A tyrosine on one helix, with two leucines on another nearby, gives this site its character. The target is an ArnR1-like winged helix-turn-helix domain-containing protein from Archaeoglobales, and the binder is a nanobody. Every effect on binding described here, like every structure, is a computer prediction rather than a measurement.

Target sequence: MPKKEKKSVLDYLDSYALQIMKPLKNGETTYSDLMIKSKLVRSNFNKRLGELLKLKLVRVAYSESKRRPFYSLTPAGKRILELLEEIERVYSEQVGELVNKQ

Starting nanobody: QVQLVESGGGLVQAGGSLRLSCAASGRTSSINVMGWFRQAPGKEREIVGAILLVVGFTYYADSVRGRVTISRDYAQNTVYLQMNSLKPEDTAVYYCAASPDLPGGGDEFLGGVDYWGQGTQVTVSS

Structure prediction before any mutation:
Amino acid sequence: MPKKEKKSVLDYLDSYALQIMKPLKNGETTYSDLMIKSKLVRSNFNKRLGELLKLKLVRVAYSESKRRPFYSLTPAGKRILELLEEIERVYSEQVGELVNKQ
Amino acid sequence: QVQLVESGGGLVQAGGSLRLSCAASGRTSSINVMGWFRQAPGKEREIVGAILLVVGFTYYADSVRGRVTISRDYAQNTVYLQMNSLKPEDTAVYYCAASPDLPGGGDEFLGGVDYWGQGTQVTVSS
Repeated sequence: MPKKEKKSVLDYLDSYALQIMKPLKNGETTYSDLMIKSKLVRSNFNKRLGELLKLKLVRVAYSESKRRPFYSLTPAGKRILELLEEIERVYSEQVGELVNKQ
Repeated sequence: QVQLVESGGGLVQAGGSLRLSCAASGRTSSINVMGWFRQAPGKEREIVGAILLVVGFTYYADSVRGRVTISRDYAQNTVYLQMNSLKPEDTAVYYCAASPDLPGGGDEFLGGVDYWGQGTQVTVSS
């Protein structure tokens, strides 16, 4: 009899997670810029960004030269984002192509 | 909402140490950052340091870096400020602060502060 069930990282990797991770693809971003680019309202943004930090797919560091925190993808976060974008691309090519041929 | 209660302030000689505590109660599950600010007479309130609760990421202002440590006790919803090698210029009212925002949501580290404690006086004599 299992004592507890494991949660999968996949439980946390949805469109909201992508909306936060995609803006970080090309470099670090401030909190405010990330929220704007994610197009999430503050409460959802705080919740999802907090989850990505806990999962270690996103990290935060203080920039001494700019005197503010910056957010960036971890190595794992970069790799996972690549895979998620590949999933979207394969779906669009396979299913979108079928729809377009109609 | 959230109530913050500070304790541990007082009078200490220069070079001494003091530990401040901030106990949070109420609807604390939405709080992502807790921190400490201070305000000396005639000066603006300034950040001392903060902790991102979900991952333990800490920030310290340059004026106190190396002399203070922020820690937390998950079981008691309590954040501590350990201050060492105290100087007369550390004399101020110290405030606990809490925010639902993640770091960088404003001016410096804590953007909007949604909850403040009552403040506790720290006086460092020469």

Numbering runs sequentially along each chain, not by an antibody scheme. All mutations are in the binder, and each candidate is compared with its parent, the best design so far.

## Candidate 1: L102->Y and G104->W

In CDR3, L102 rests against target Y31, L49 and L53, while G104 only grazes target Y31, S32, R68 and P69. Making both aromatic is predicted to destabilize the complex severely. No reliable binding pose emerges. Crowding is plausible, but the blame cannot be divided between the two mutations.

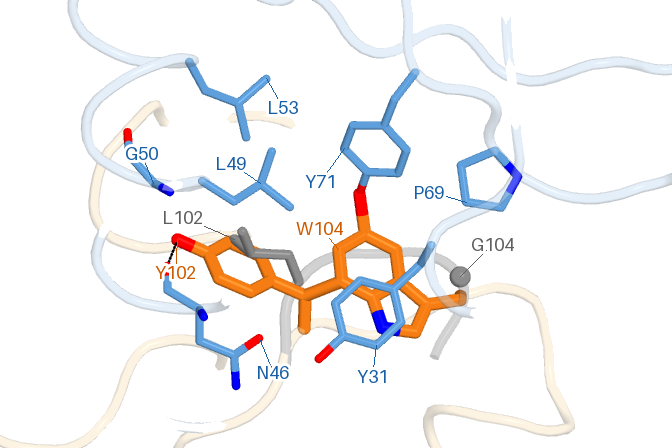
L102->Y and G104->W near target Y31, L49, L53 and P69, with old side chains gray, new ones orange and target residues blue. Here and below, any dashes link polar atoms that lie close in one sampled model; the description keeps to bonds found in a majority of the models.

## Candidate 2: L52->F and V55->F

In CDR2, L52 lightly touches target L53 and V60, and V55 leans on target L53. Two phenylalanines here are expected to hurt badly. The nanobody can no longer be placed with confidence, perhaps because one or both rings lack room.

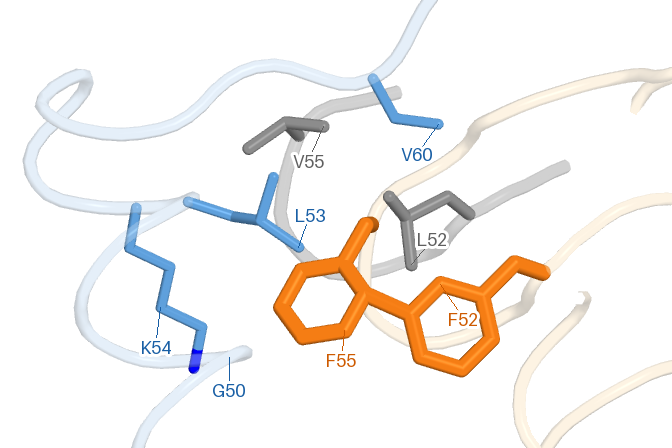
L52->F and V55->F beside target G50, L53, K54 and V60.

## Candidate 3: G104->S

This time G104, at the fringe of target Y31, S32, R68 and P69, changes alone. Serine is expected to hurt, and the pose is uncertain. Since the added side chain is so small, the loop may depend on backbone angles that glycine adopts most easily.

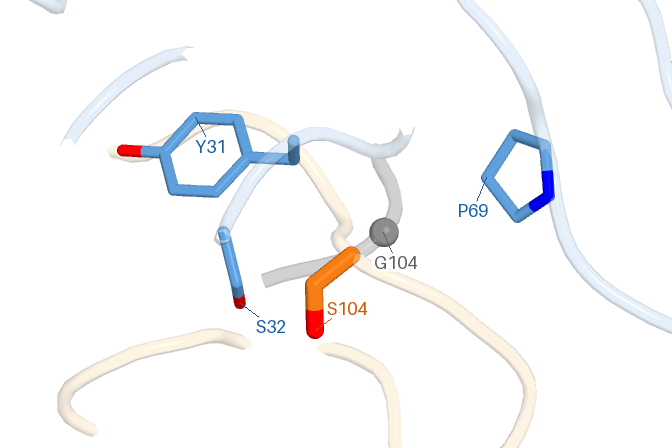
G104->S with target Y31, S32 and P69.

## Candidate 4: L102->F and G104->P

Phenylalanine replaces the leucine lying on target Y31, L49 and L53, and proline replaces the lightly engaged G104. The prediction is a strongly destabilized complex, with no dependable pose. Proline's restricted backbone could distort CDR3, though this pair alone cannot establish that.

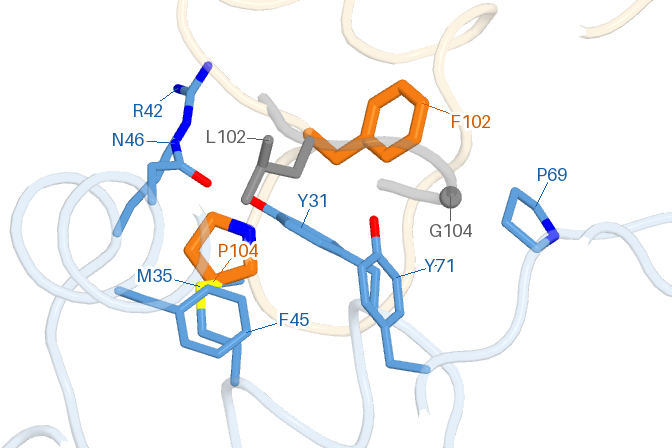
L102->F and G104->P laid onto the parent's pose, with target Y31, R42, N46 and P69.

## Candidate 5: L52->I and L102->F

The parent is still the starting design, where L52 skims target L53 and V60, and L102 contacts target Y31, L49 and L53. Together these mutations are predicted to stabilize the complex, and both carry forward.

I52 now sits firmly against target V60. F102 keeps the leucine's partners and adds target N46, G50 and Y71, suggesting that the ring fills this largely nonpolar patch more completely. Either mutation could supply the gain, but the result makes proline the likelier culprit in candidate 4.

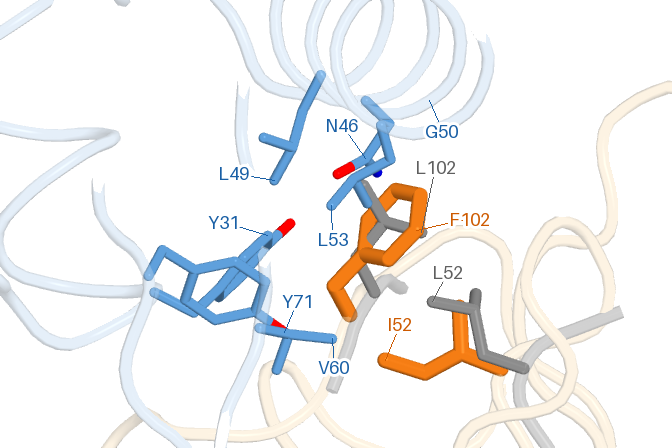
L52->I and L102->F among target Y31, N46, L49, L53, V60 and Y71.

## Candidate 6: P100->V

P100 in CDR3 hydrogen bonds to target N46 through its backbone. Valine is predicted to destabilize the complex. That bond survives, but binder F102 loses its packing with target Y71, and binder D114 loses its salt bridge to target R42. A beta-branched side chain may shift the surrounding loop.

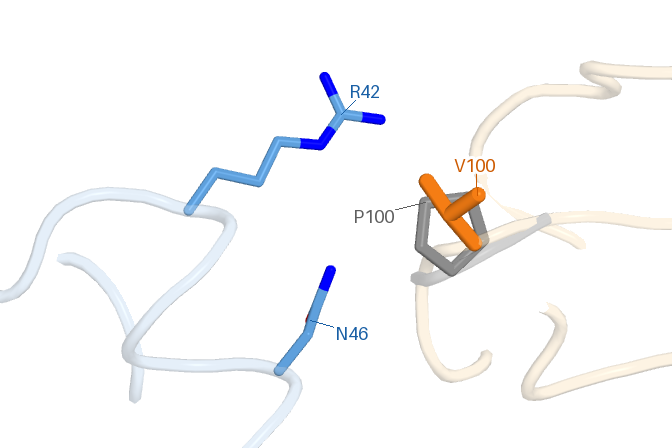
P100->V next to target R42 and N46.

## Candidate 7: F102->D

Aspartate replaces the ring nestled among target Y31, N46, L49, G50, L53 and Y71. This is expected to hurt greatly, and no trustworthy pose remains. The likely costs are lost hydrophobic surface and the need to strip water from a charged group.

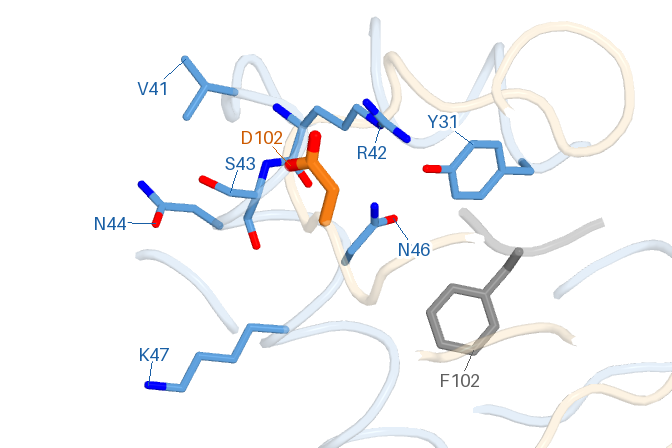
F102->D laid onto the parent's pose, with target Y31, R42, N46 and K47.

## Candidate 8: N32->R

N32 in CDR1 makes only glancing contact with target N46. With arginine there, the complex is predicted to be heavily destabilized. There is no convincing pose to inspect, but a long, charged side chain may not fit where the short amide does.

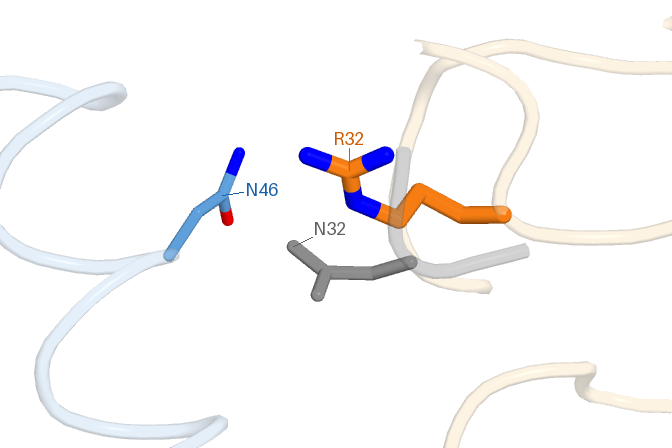
N32->R beside target N46.

## Candidate 9: V55->W

The compact V55, which lies against target L53, becomes tryptophan. The swap is expected to hurt a great deal and leaves the binding pose unresolved. Taken with candidate 2, it suggests that position 55 has little space for an aromatic ring.

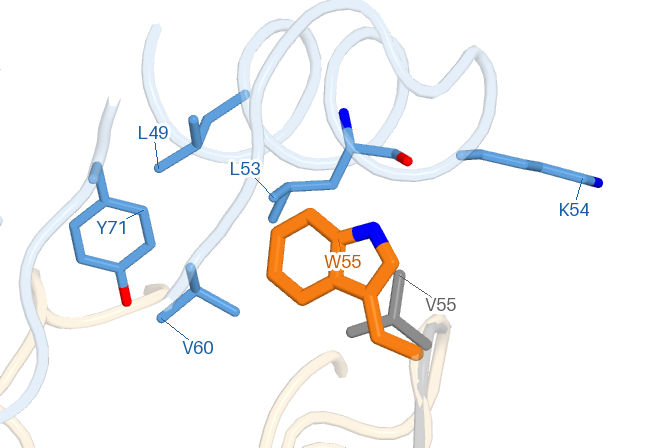
V55->W laid onto the parent's pose, near target L49, L53, K54 and V60.

## Candidate 10: F57->Y

F57 in CDR2 lies along the target strand carrying V60, A61 and Y62. Adding a hydroxyl is predicted to destabilize the complex. The tyrosine only brushes those residues, possibly because the hydroxyl's need for space or water pulls the ring away.

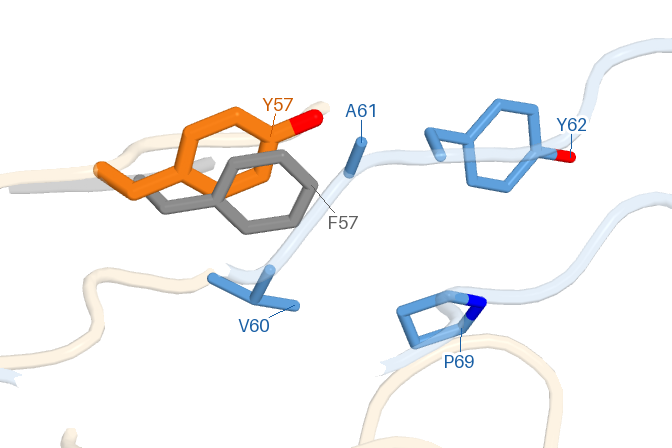
F57->Y with target V60, A61, Y62 and P69.

## Candidate 11: D101->G

D101 in CDR3 hydrogen bonds to target Y31 and N46, presses against Y31 and R42, and forms a salt bridge with that arginine. Removing its side chain is expected to help, and this candidate becomes the parent.

G101 hardly touches those residues, but binder E108 gains a hydrogen bond to target S32, and the backbone of binder G111 gains one to target R42. Glycine may let the loop settle more comfortably. The aspartate's polar contacts may also fail to repay the cost of desolvating it.

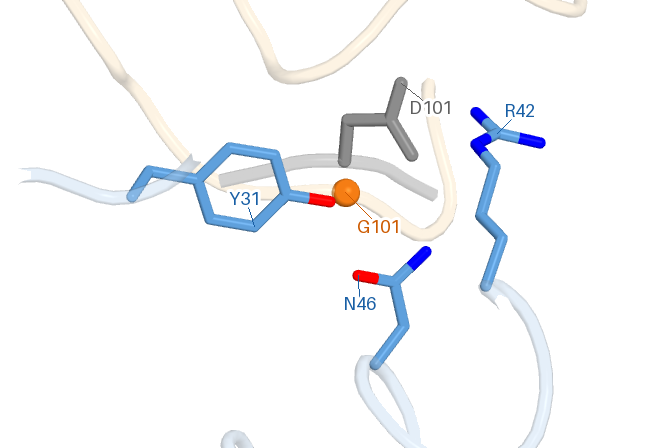
D101->G near target Y31, R42 and N46.

## Candidate 12: F102->V

In the new parent, F102 still contacts target Y31, N46, L49, G50, L53 and Y71. Shrinking it to valine is predicted to destabilize the complex sharply, with no reliable pose. Hydrophobicity alone seems insufficient, as valine is probably too short to span the patch.

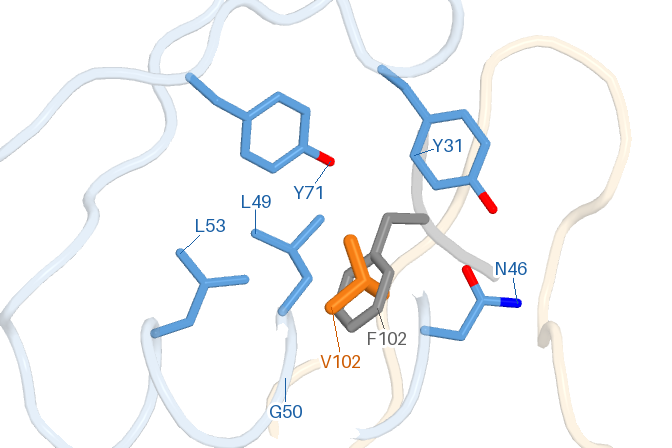
F102->V among target Y31, N46, L49, G50, L53 and Y71.

## Candidate 13: P100->E

P100, with its backbone hydrogen bond to target N46, now becomes glutamate. The mutation is predicted to stabilize the complex and is kept.

E100 makes the same backbone bond, and the differences lie elsewhere. Binder V54 gains packing with target L53, binder F57 with target Y62, and binder framework R65 forms a salt bridge to target E64. Meanwhile, target Y71 loses its packing with binder F102 and its hydrogen bond to binder P103, and binder G111 loses its bond to target R42. The nanobody appears to resettle in favor of CDR2 and the framework. Simply removing proline is an unlikely explanation, given the valine result in an earlier parent.

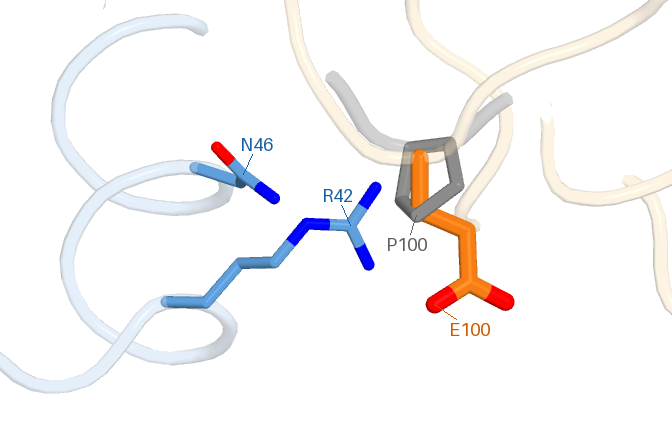
P100->E next to target R42 and N46.

## Candidate 14: N32->L

N32, still just grazing target N46, becomes a nonpolar residue of similar size. Leucine is expected to hurt considerably. It packs against target N46, while binder V54 loses its hold on target L53. As with arginine, the loss may reflect a need for a small polar residue here, though the contacts hardly explain its size.

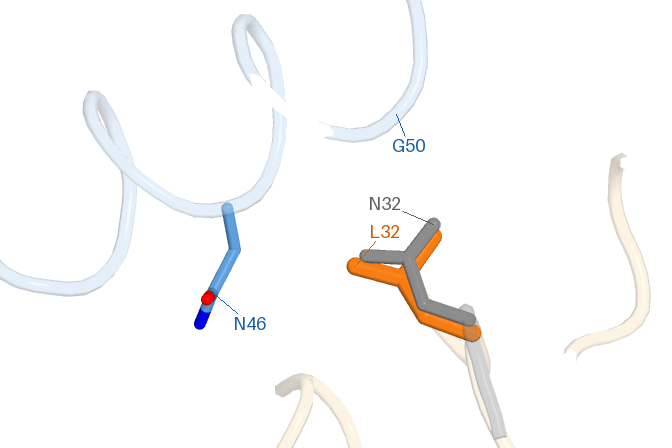
N32->L beside target N46 and G50.

## Candidate 15: F102->L

F102, now touching target Y31, N46, L49, G50 and L53, reverts to the original leucine. A large destabilization is predicted.

Leucine reaches only target Y31, L49 and L53. Binder P103 regains contacts with target P69 and Y71, but binder I52, Y59 and E108 lose their packing with target V60, P69 and Y31, respectively. This reversion isolates the phenylalanine's value in this parent and suggests that the ring also positions other parts of the interface.

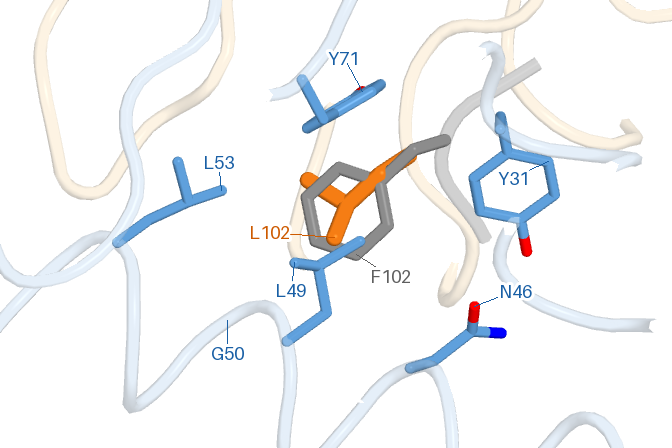
F102->L among target Y31, N46, L49, G50, L53 and Y71.

## Candidate 16: G104->S and L110->Y

In CDR3, G104 now skims target R68 and P69, and L110 has no consistent target contact. Changing both is expected to hurt substantially.

S104 packs against target Y31 and hydrogen bonds to target S32, and binder P103 regains its bond to target Y71. Binder Y110 finds no steady partner. However, binder E108 loses its packing with target Y31 and its bond to the S32 backbone, and binder V54 loses its packing with target L53. Serine may be displacing E108, although a cost from Y110 cannot be excluded.

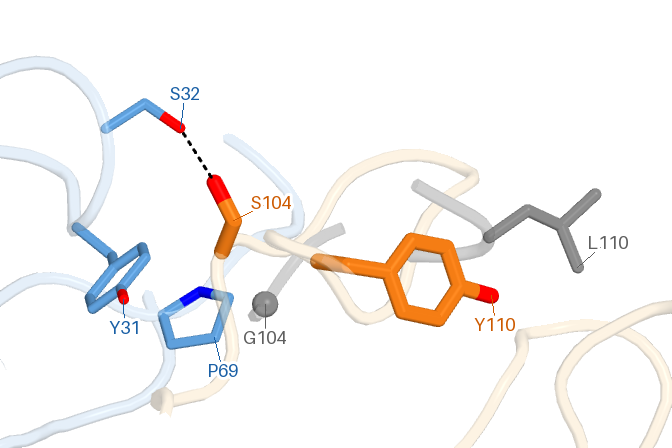
G104->S and L110->Y with target Y31, S32 and P69.

## What this target wants

The best design is candidate 13, carrying L52->I, P100->E, D101->G and L102->F. Together they are predicted to stabilize the complex greatly relative to the start, with a confidently modelled interface.

Final nanobody: QVQLVESGGGLVQAGGSLRLSCAASGRTSSINVMGWFRQAPGKEREIVGAIILVVGFTYYADSVRGRVTISRDYAQNTVYLQMNSLKPEDTAVYYCAASEGFPGGGDEFLGGVDYWGQGTQVTVSS

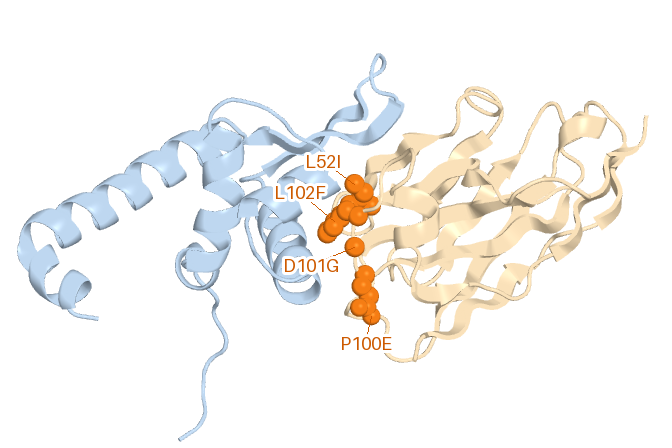
The whole final complex, with the target pale blue, the binder pale orange and side chains that differ from the start as orange spheres.

Above all, the predictions favor phenylalanine at binder position 102, covering target Y31, N46, L49, G50 and L53. Around it they favor glutamate at 100 and glycines at 101 and 104. In CDR2, the preferred design has compact aliphatic residues at 52, 54 and 55 against target V60, L53 and K54, while binder F57 and Y59 cover the strands around target Y62 and P69.

Polar contacts complete the modelled interface: binder E108 with target S32, and binder D114, D62 and R65 with target R42, R67 and E64, respectively. None of these is tested directly by mutation.

The predictions argue against smaller or charged residues at binder position 102, bulky rings at 55, tyrosine at 57, valine at 100, and arginine or leucine at 32. They also favor judging the interface as a whole, since a new local contact can come with losses elsewhere, and even a salt bridge can be worth giving up.